Student: The target is a transposase IS200-like domain-containing protein, with this sequence: MSNINFGRGYVYSIQYHIVWCVKYRRKVLIDDIEKTLKELLIEISNQNNIKIIEMETDLDHIHILLECSPQHFIPNILKIFKGISARKLFLKHPEIKNKLWNGHLWNPSYFVTTVSEDTEEQIKRYIQTQKER

The starting design is a 65-residue minibinder: EPRRLFVHVEIGTDDGDELFVIRVVAVNTKEGREKLLRRLKKAARRAGDEDLFRFALRTIRRLLR

Computed backbone of the complex, before any changes:
């Protein structure tokens, strides 16, 4: 369960639970839009040496449990995920602009907490059950 | 029963505006949880996104079960 990673002269295990919302809480994360978003976020994570452990959306928000390295900076991670995903999601699904005509997909704010080895499974289960409420 | 919980909780913005970070050592008691949640609610208001407090509340309840 615990992930231990090795760098150049160091060992680390760094996990974050991250949440952010669609602008105005518009419920656009459904069907193909949700699928495209999840695929995009996985692609972005791979390109930035971030591992998504668990991810789920529920209409107007997203929860991610991810693992990263000590060199990652949380605001940069959020900027990359939100910026690239919004641009590409609008391109592939222009119908989103019917509910978000200003061209802003995401609220600029986010919630993050560190996740310990003791709580990883609890957070995984919480994320997996987002749509069950 | 009462245990110290190291909680690093962050509410911030990613568009170049002010970043709010809350780091606490909390006692896992009703009073400790309430203090943490009040601080998170205040941070969510300062970030202009009070809905983040609802997610923080749910997450903290899971962590402290």
């Amino acid at each position: 369960m615990s992930n231990i990673n090795f760098g150049r002269g160091y060992v680390y295990s760094i996990q974050y639970h991250i949440v952010w919302c669609v602008k105005y809480r518009r419920k656009v994360l459904i069907d193909d839009i949700e699928k495209t978003l999840k695929e995009l976020l996985i692609e972005i994570s791979n390109q930035n040496n971030i591992k998504i452990i668990e991810m789920e959306t529920d209409l107007d928000h997203i929860h991610i449990l991810l693992e990263c390295s000590p060199q990652h900076f949380i605001p940069n991670i959020l900027k990359i995920f939100k910026g690239i995903s919004a641009r590409k999601l609008f391109l592939k699904h222009p119908e989103i602009k019917n509910k978000l005509w200003n061209g802003h997909l995401w609220n600029p704010s986010y919630f993050v907490t560190t996740v310990s080895e003791d709580t990883e499974e609890q957070i995984k289960r919480y994320i997996q059950t987002q749509k069950e409420r | 029963e009462p245990r110290r919980l190291f909680v690093h909780v962050e509410i911030g913005t990613d568009d170049g505006d002010e970043l709010f970070v809350i780091r606490v050592v909390a006692v896992n008691t009703k009073e400790g949880r309430e203090k943490l949640l009040r601080r998170l609610k205040k941070a969510a208001r300062r970030a202009g996104d009070e809905d983040l407090f609802r997610f923080a509340l749910r997450t903290i309840r899971r962590l402290l079960r």

Where do they meet?

Tutor: The binder's first strand pairs with the target strand carrying Y110, F111 and V112. The binder's second helix lies across target H17, V19 and F111, reaching the target helix bearing I123 and Y126. All structures and binding effects here are computed estimates, with no experimental test behind them.

Student: With the starting design as the reference, what does I11L do?

Tutor: It is predicted to be harmful. Binder I11, in the first strand, packs against target F111, and with leucine no reliable complex emerges. Both are hydrophobic and equal in size, so shape may matter.

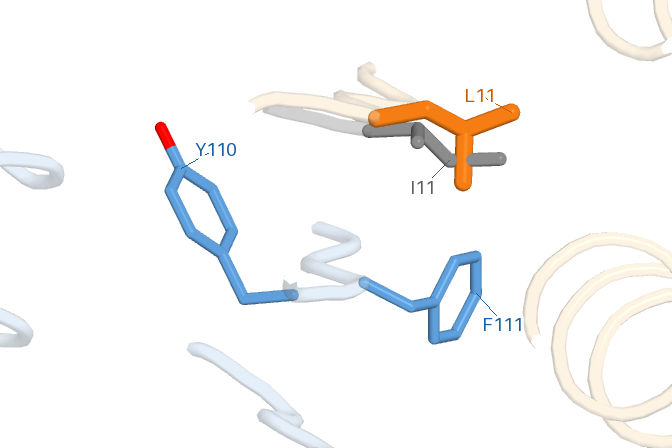
I11L near target Y110 and F111, with the old side chain gray, the new one orange and target residues blue. Each close-up shows one of several predicted models, with close polar atoms joined by dashes; the text follows the consensus of the predictions, so the two can differ.

Student: What about V9H, in the same strand?

Tutor: That is also predicted to be harmful. Binder V9 rests on target F111, while the histidine mutant has no dependable pose. A larger, more polar ring probably suits this hydrophobic spot poorly.

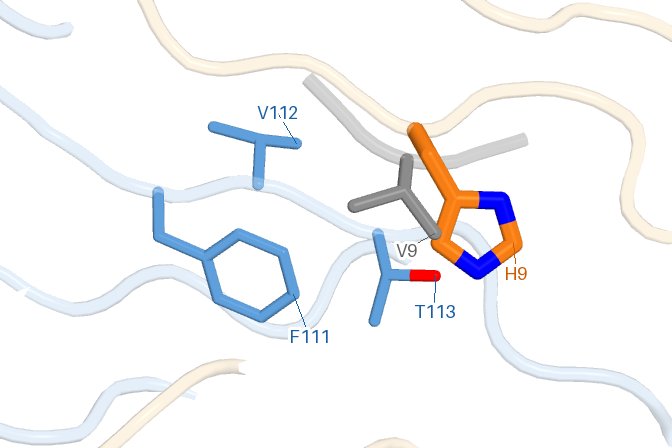
V9H with target F111, V112 and T113.

Student: And E10D, between those two?

Tutor: The prediction is harmful. Binder E10 packs and hydrogen-bonds with target Y110, and its backbone pairs with target V112. Aspartate keeps the charge but has less reach. The resulting pose is too uncertain to show what goes missing.

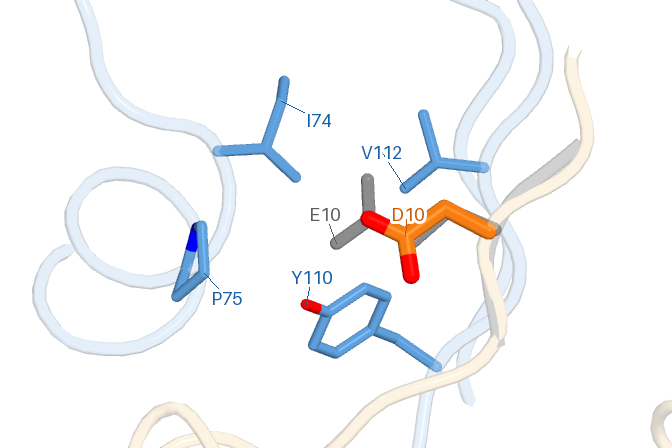
E10D with target I74, P75, Y110 and V112.

Student: How does D14Q fare, in the loop after the strand?

Tutor: It is predicted to be harmless, with no gain, so the reference stays. Binder D14 packs against target K82 and P108 and forms a salt bridge with K82. Neutral glutamine keeps only the backbone hydrogen bond to P108, suggesting the bridge is dispensable here.

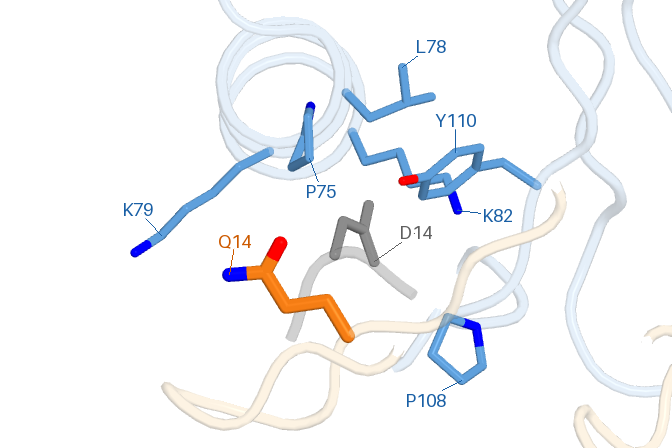
D14Q with target residues including K82, P108 and Y110.

Student: What happens with R62Y, in the second helix?

Tutor: This change comes out harmless in the prediction, but is not kept. Binder R62 lies against target Y126. Tyrosine preserves that contact and adds packing and a backbone hydrogen bond with target Q122, without a clear benefit.

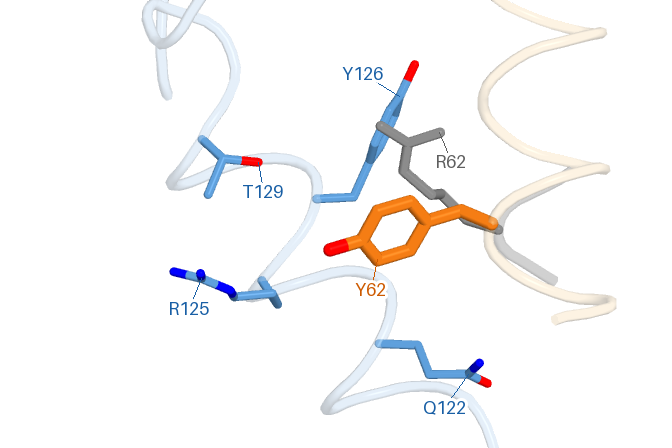
R62Y with target Q122, R125, Y126 and T129.

Student: And R58K, a turn earlier?

Tutor: Again it is predicted to be harmless, leaving the reference in place. Binder R58 packs on target Y126, which lysine only grazes. Close contact from this position seems optional.

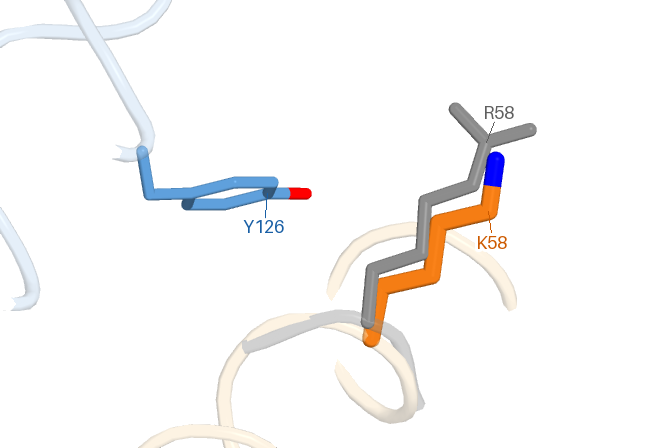
R58K with target Y126.

Student: What does D15Y do?

Tutor: Its predicted effect is neutral, and it is not carried forward. Binder D15 is a loop residue with no lasting target contact, and tyrosine merely brushes target P108. Elsewhere, binder L5 and F6 gain contacts with target S116, E117 and I123, while the second helix loses packing on target Y126 and T119. These shifts may cancel.

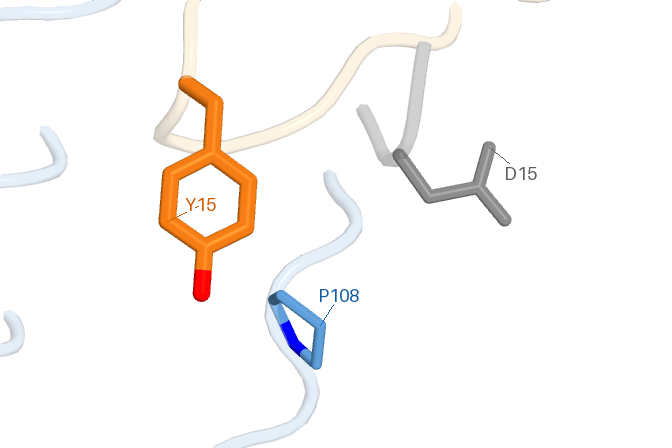
D15Y near target P108, with the old binder laid onto the new pose.

Student: What about V24K/D51S/T59V together?

Tutor: The combination is predicted to be helpful and becomes the reference. Binder position 24, in a loop, has no stable target contact before or after. In the second helix, S51 replaces the salt bridge from D51 to target R25 with a hydrogen bond. Binder V59 keeps threonine's packing on target H17 and F111 and adds Y126. Swapping a hydroxyl for a methyl plausibly suits those rings, but no mutant separates the three changes.

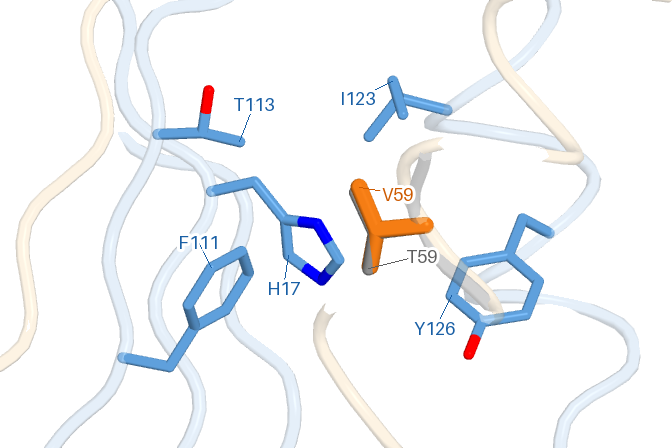
T59V with target H17, F111, T113, I123 and Y126.

Student: On that reference, what does F6P do?

Tutor: It is predicted to be harmless, without improving enough to be kept. Binder F6, in the loop before the first strand, has no persistent target contact. Proline only skims target T113 and T114, while binder S51 gains packing on target R25.

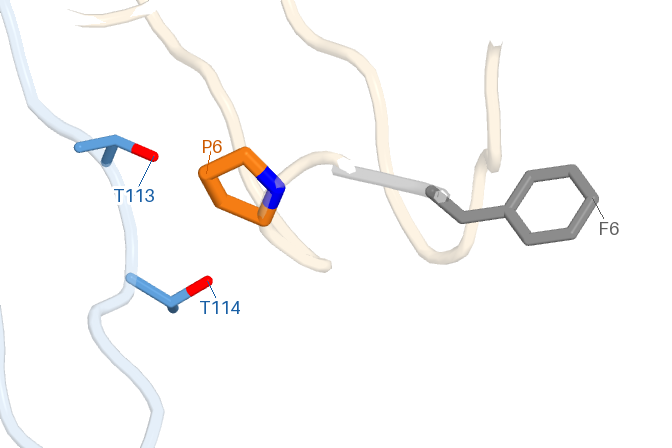
F6P near target T113 and T114, with the old binder laid onto the new pose.

Student: And F55P, in the second helix?

Tutor: That one is predicted to be harmful. Binder F55 packs against target V19, H61 and H63, whereas proline makes only glancing contact with target V19 and C21. It removes a large ring and probably strains the helix. New packing of binder L52 on target V19 and binder I60 on target F111 does not compensate.

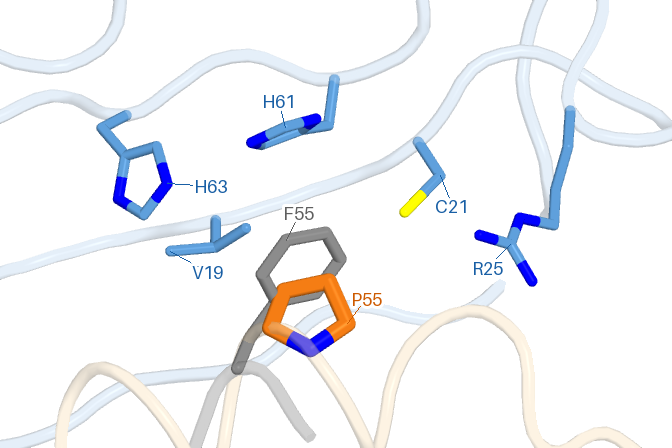
F55P with target V19, C21, R25, H61 and H63.

Student: How about G16P?

Tutor: The models predict a harmful effect. Binder G16, in a loop, lightly touches target P75, and proline loses that. Binder D14 also loses its packing and salt bridge with target K82, while binder T13 and D49 gain packing on target S109. Since D14Q gives up the bridge harmlessly, restricted loop geometry is a likelier cause.

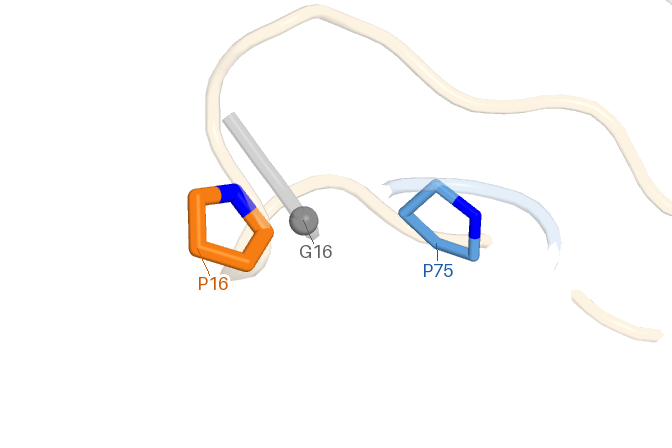
G16P near target P75.

Student: What comes of I11Y/L52V/V59N?

Tutor: This mutant is predicted to be very harmful, and no trustworthy pose remains. In the reference, binder I11 packs on target F111, L52 on target S109 and Y110, and V59 on target H17, F111 and Y126. The changes enlarge the first, shorten the second and make the third polar. Any could disturb the packing, so the blame cannot be divided.

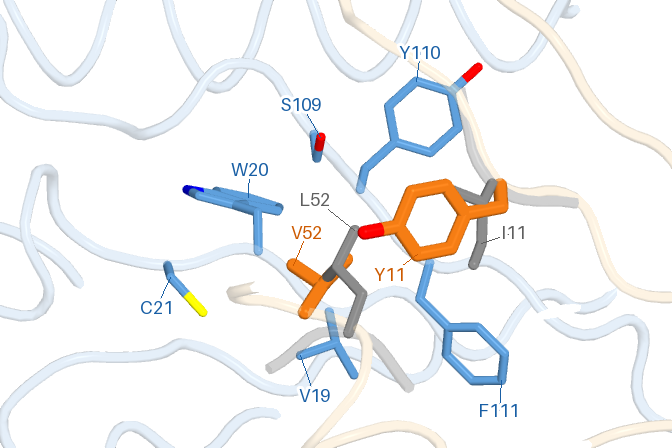
L52V and I11Y with target residues including V19, S109, Y110 and F111.

Student: What does E10D do on the current reference?

Tutor: Here it is predicted to be harmless, though it is not kept. Binder D10 loses glutamate's hydrogen bond to target Y110 and packing on Y110 and V112, but retains the backbone pairing with V112. Binder T13 gains packing on target S109. Perhaps V24K/D51S/T59V lets the interface absorb a loss that the starting design cannot.

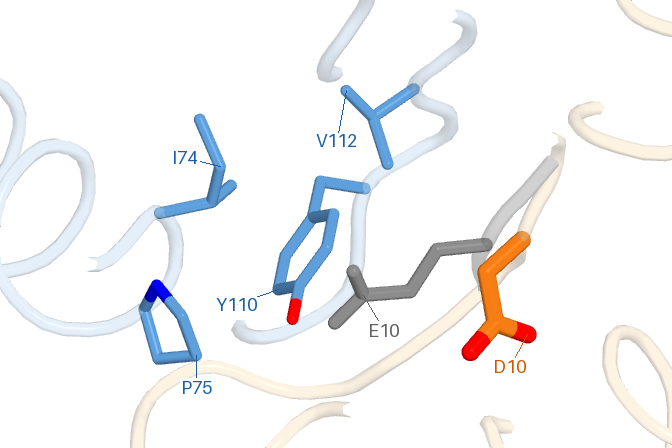
E10D with target I74, P75, Y110 and V112.

Student: And I11V?

Tutor: The change is predicted to be harmful. Where binder I11 packs against target F111, the shorter valine hardly reaches F111 or Y110. Binder E10 and T13 gain contacts with target I74 and P108, respectively, without making up for it. Taken with I11L, this suggests the spot needs both isoleucine's size and its branching.

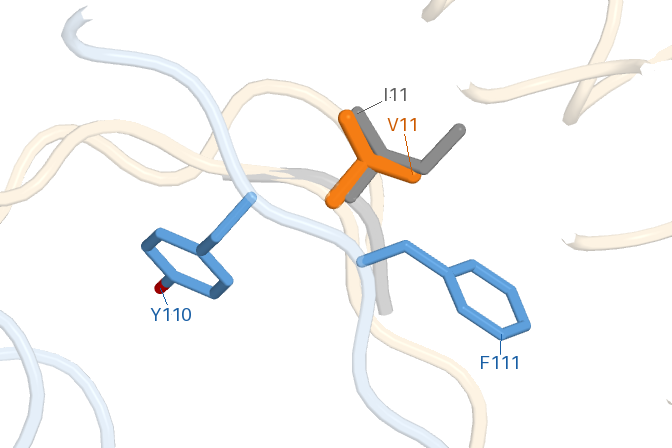
I11V with target Y110 and F111.

Student: What about H8D, just before the first strand?

Tutor: It is predicted to be helpful, giving a new reference. Histidine and aspartate at this binder position both pack on target T114 and make hydrogen bonds involving the backbone with target T113 and T114. The side chain becomes smaller and negative, but the unchanged contacts do not explain the gain.

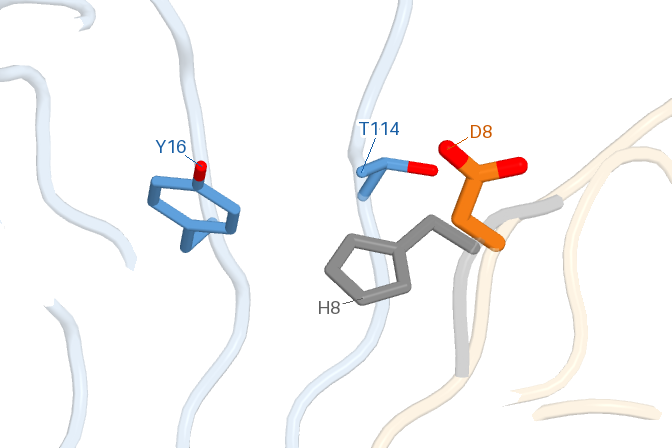
H8D with target Y16 and T114.

Student: With D8 in place, what does F6P do?

Tutor: Now it is predicted to be very helpful, and it is kept. Binder F6 has no lasting target contact, and proline just grazes target T119. However, binder V7 gains packing on target T113 and T119, and binder V59 on target H17. The binder loses R3's salt bridge to target D118, L5's packing on target T119 and D49's hydrogen bond to target S109. Proline may set the loop in a shape that presents V7. Because the same change is neutral alongside H8, the benefit appears to depend on D8.

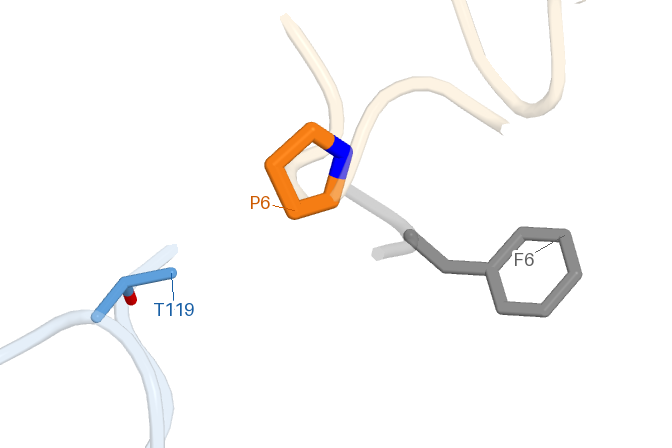
F6P near target T119.

Student: Which design is best overall?

Tutor: That last mutant, F6P/H8D/V24K/D51S/T59V relative to the start. It is predicted to be far better than the starting design, with a confidently modeled interface. Its sequence is: EPRRLPVDVEIGTDDGDELFVIRKVAVNTKEGREKLLRRLKKAARRAGDESLFRFALRVIRRLLR

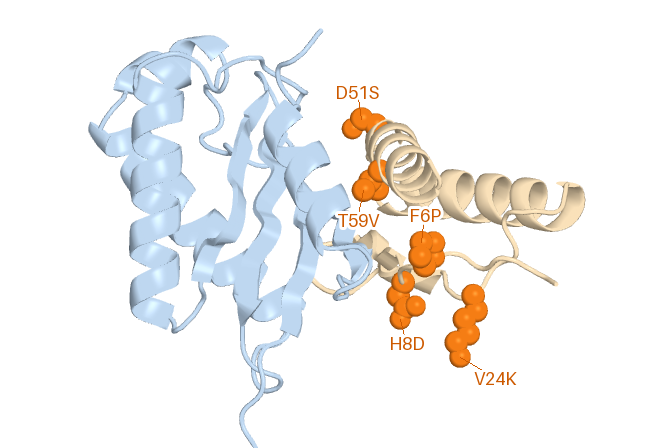
The whole final complex, with the target pale blue, the binder pale orange and side chains that differ from the start as orange spheres.

Student: So what does this target want from a binder?

Tutor: The predictions favor a strand whose backbone pairs with target Y110, V112 and T114, and closely fitted hydrophobic side chains around target F111, especially binder V9 and I11. On the second helix, they favor the large ring of F55 against target V19 and H61. Binder L52 and V59 extend the packing, though neither is changed alone. Ahead of the strand, they favor P6 together with D8, with V7 lying on target T113 and T119.

Binder positions 14, 15, 58 and 62 each tolerate the change tried, and E10 matters in one background but not another. The predictions argue against histidine at binder position 9, leucine or valine at 11, and proline at 16 or 55.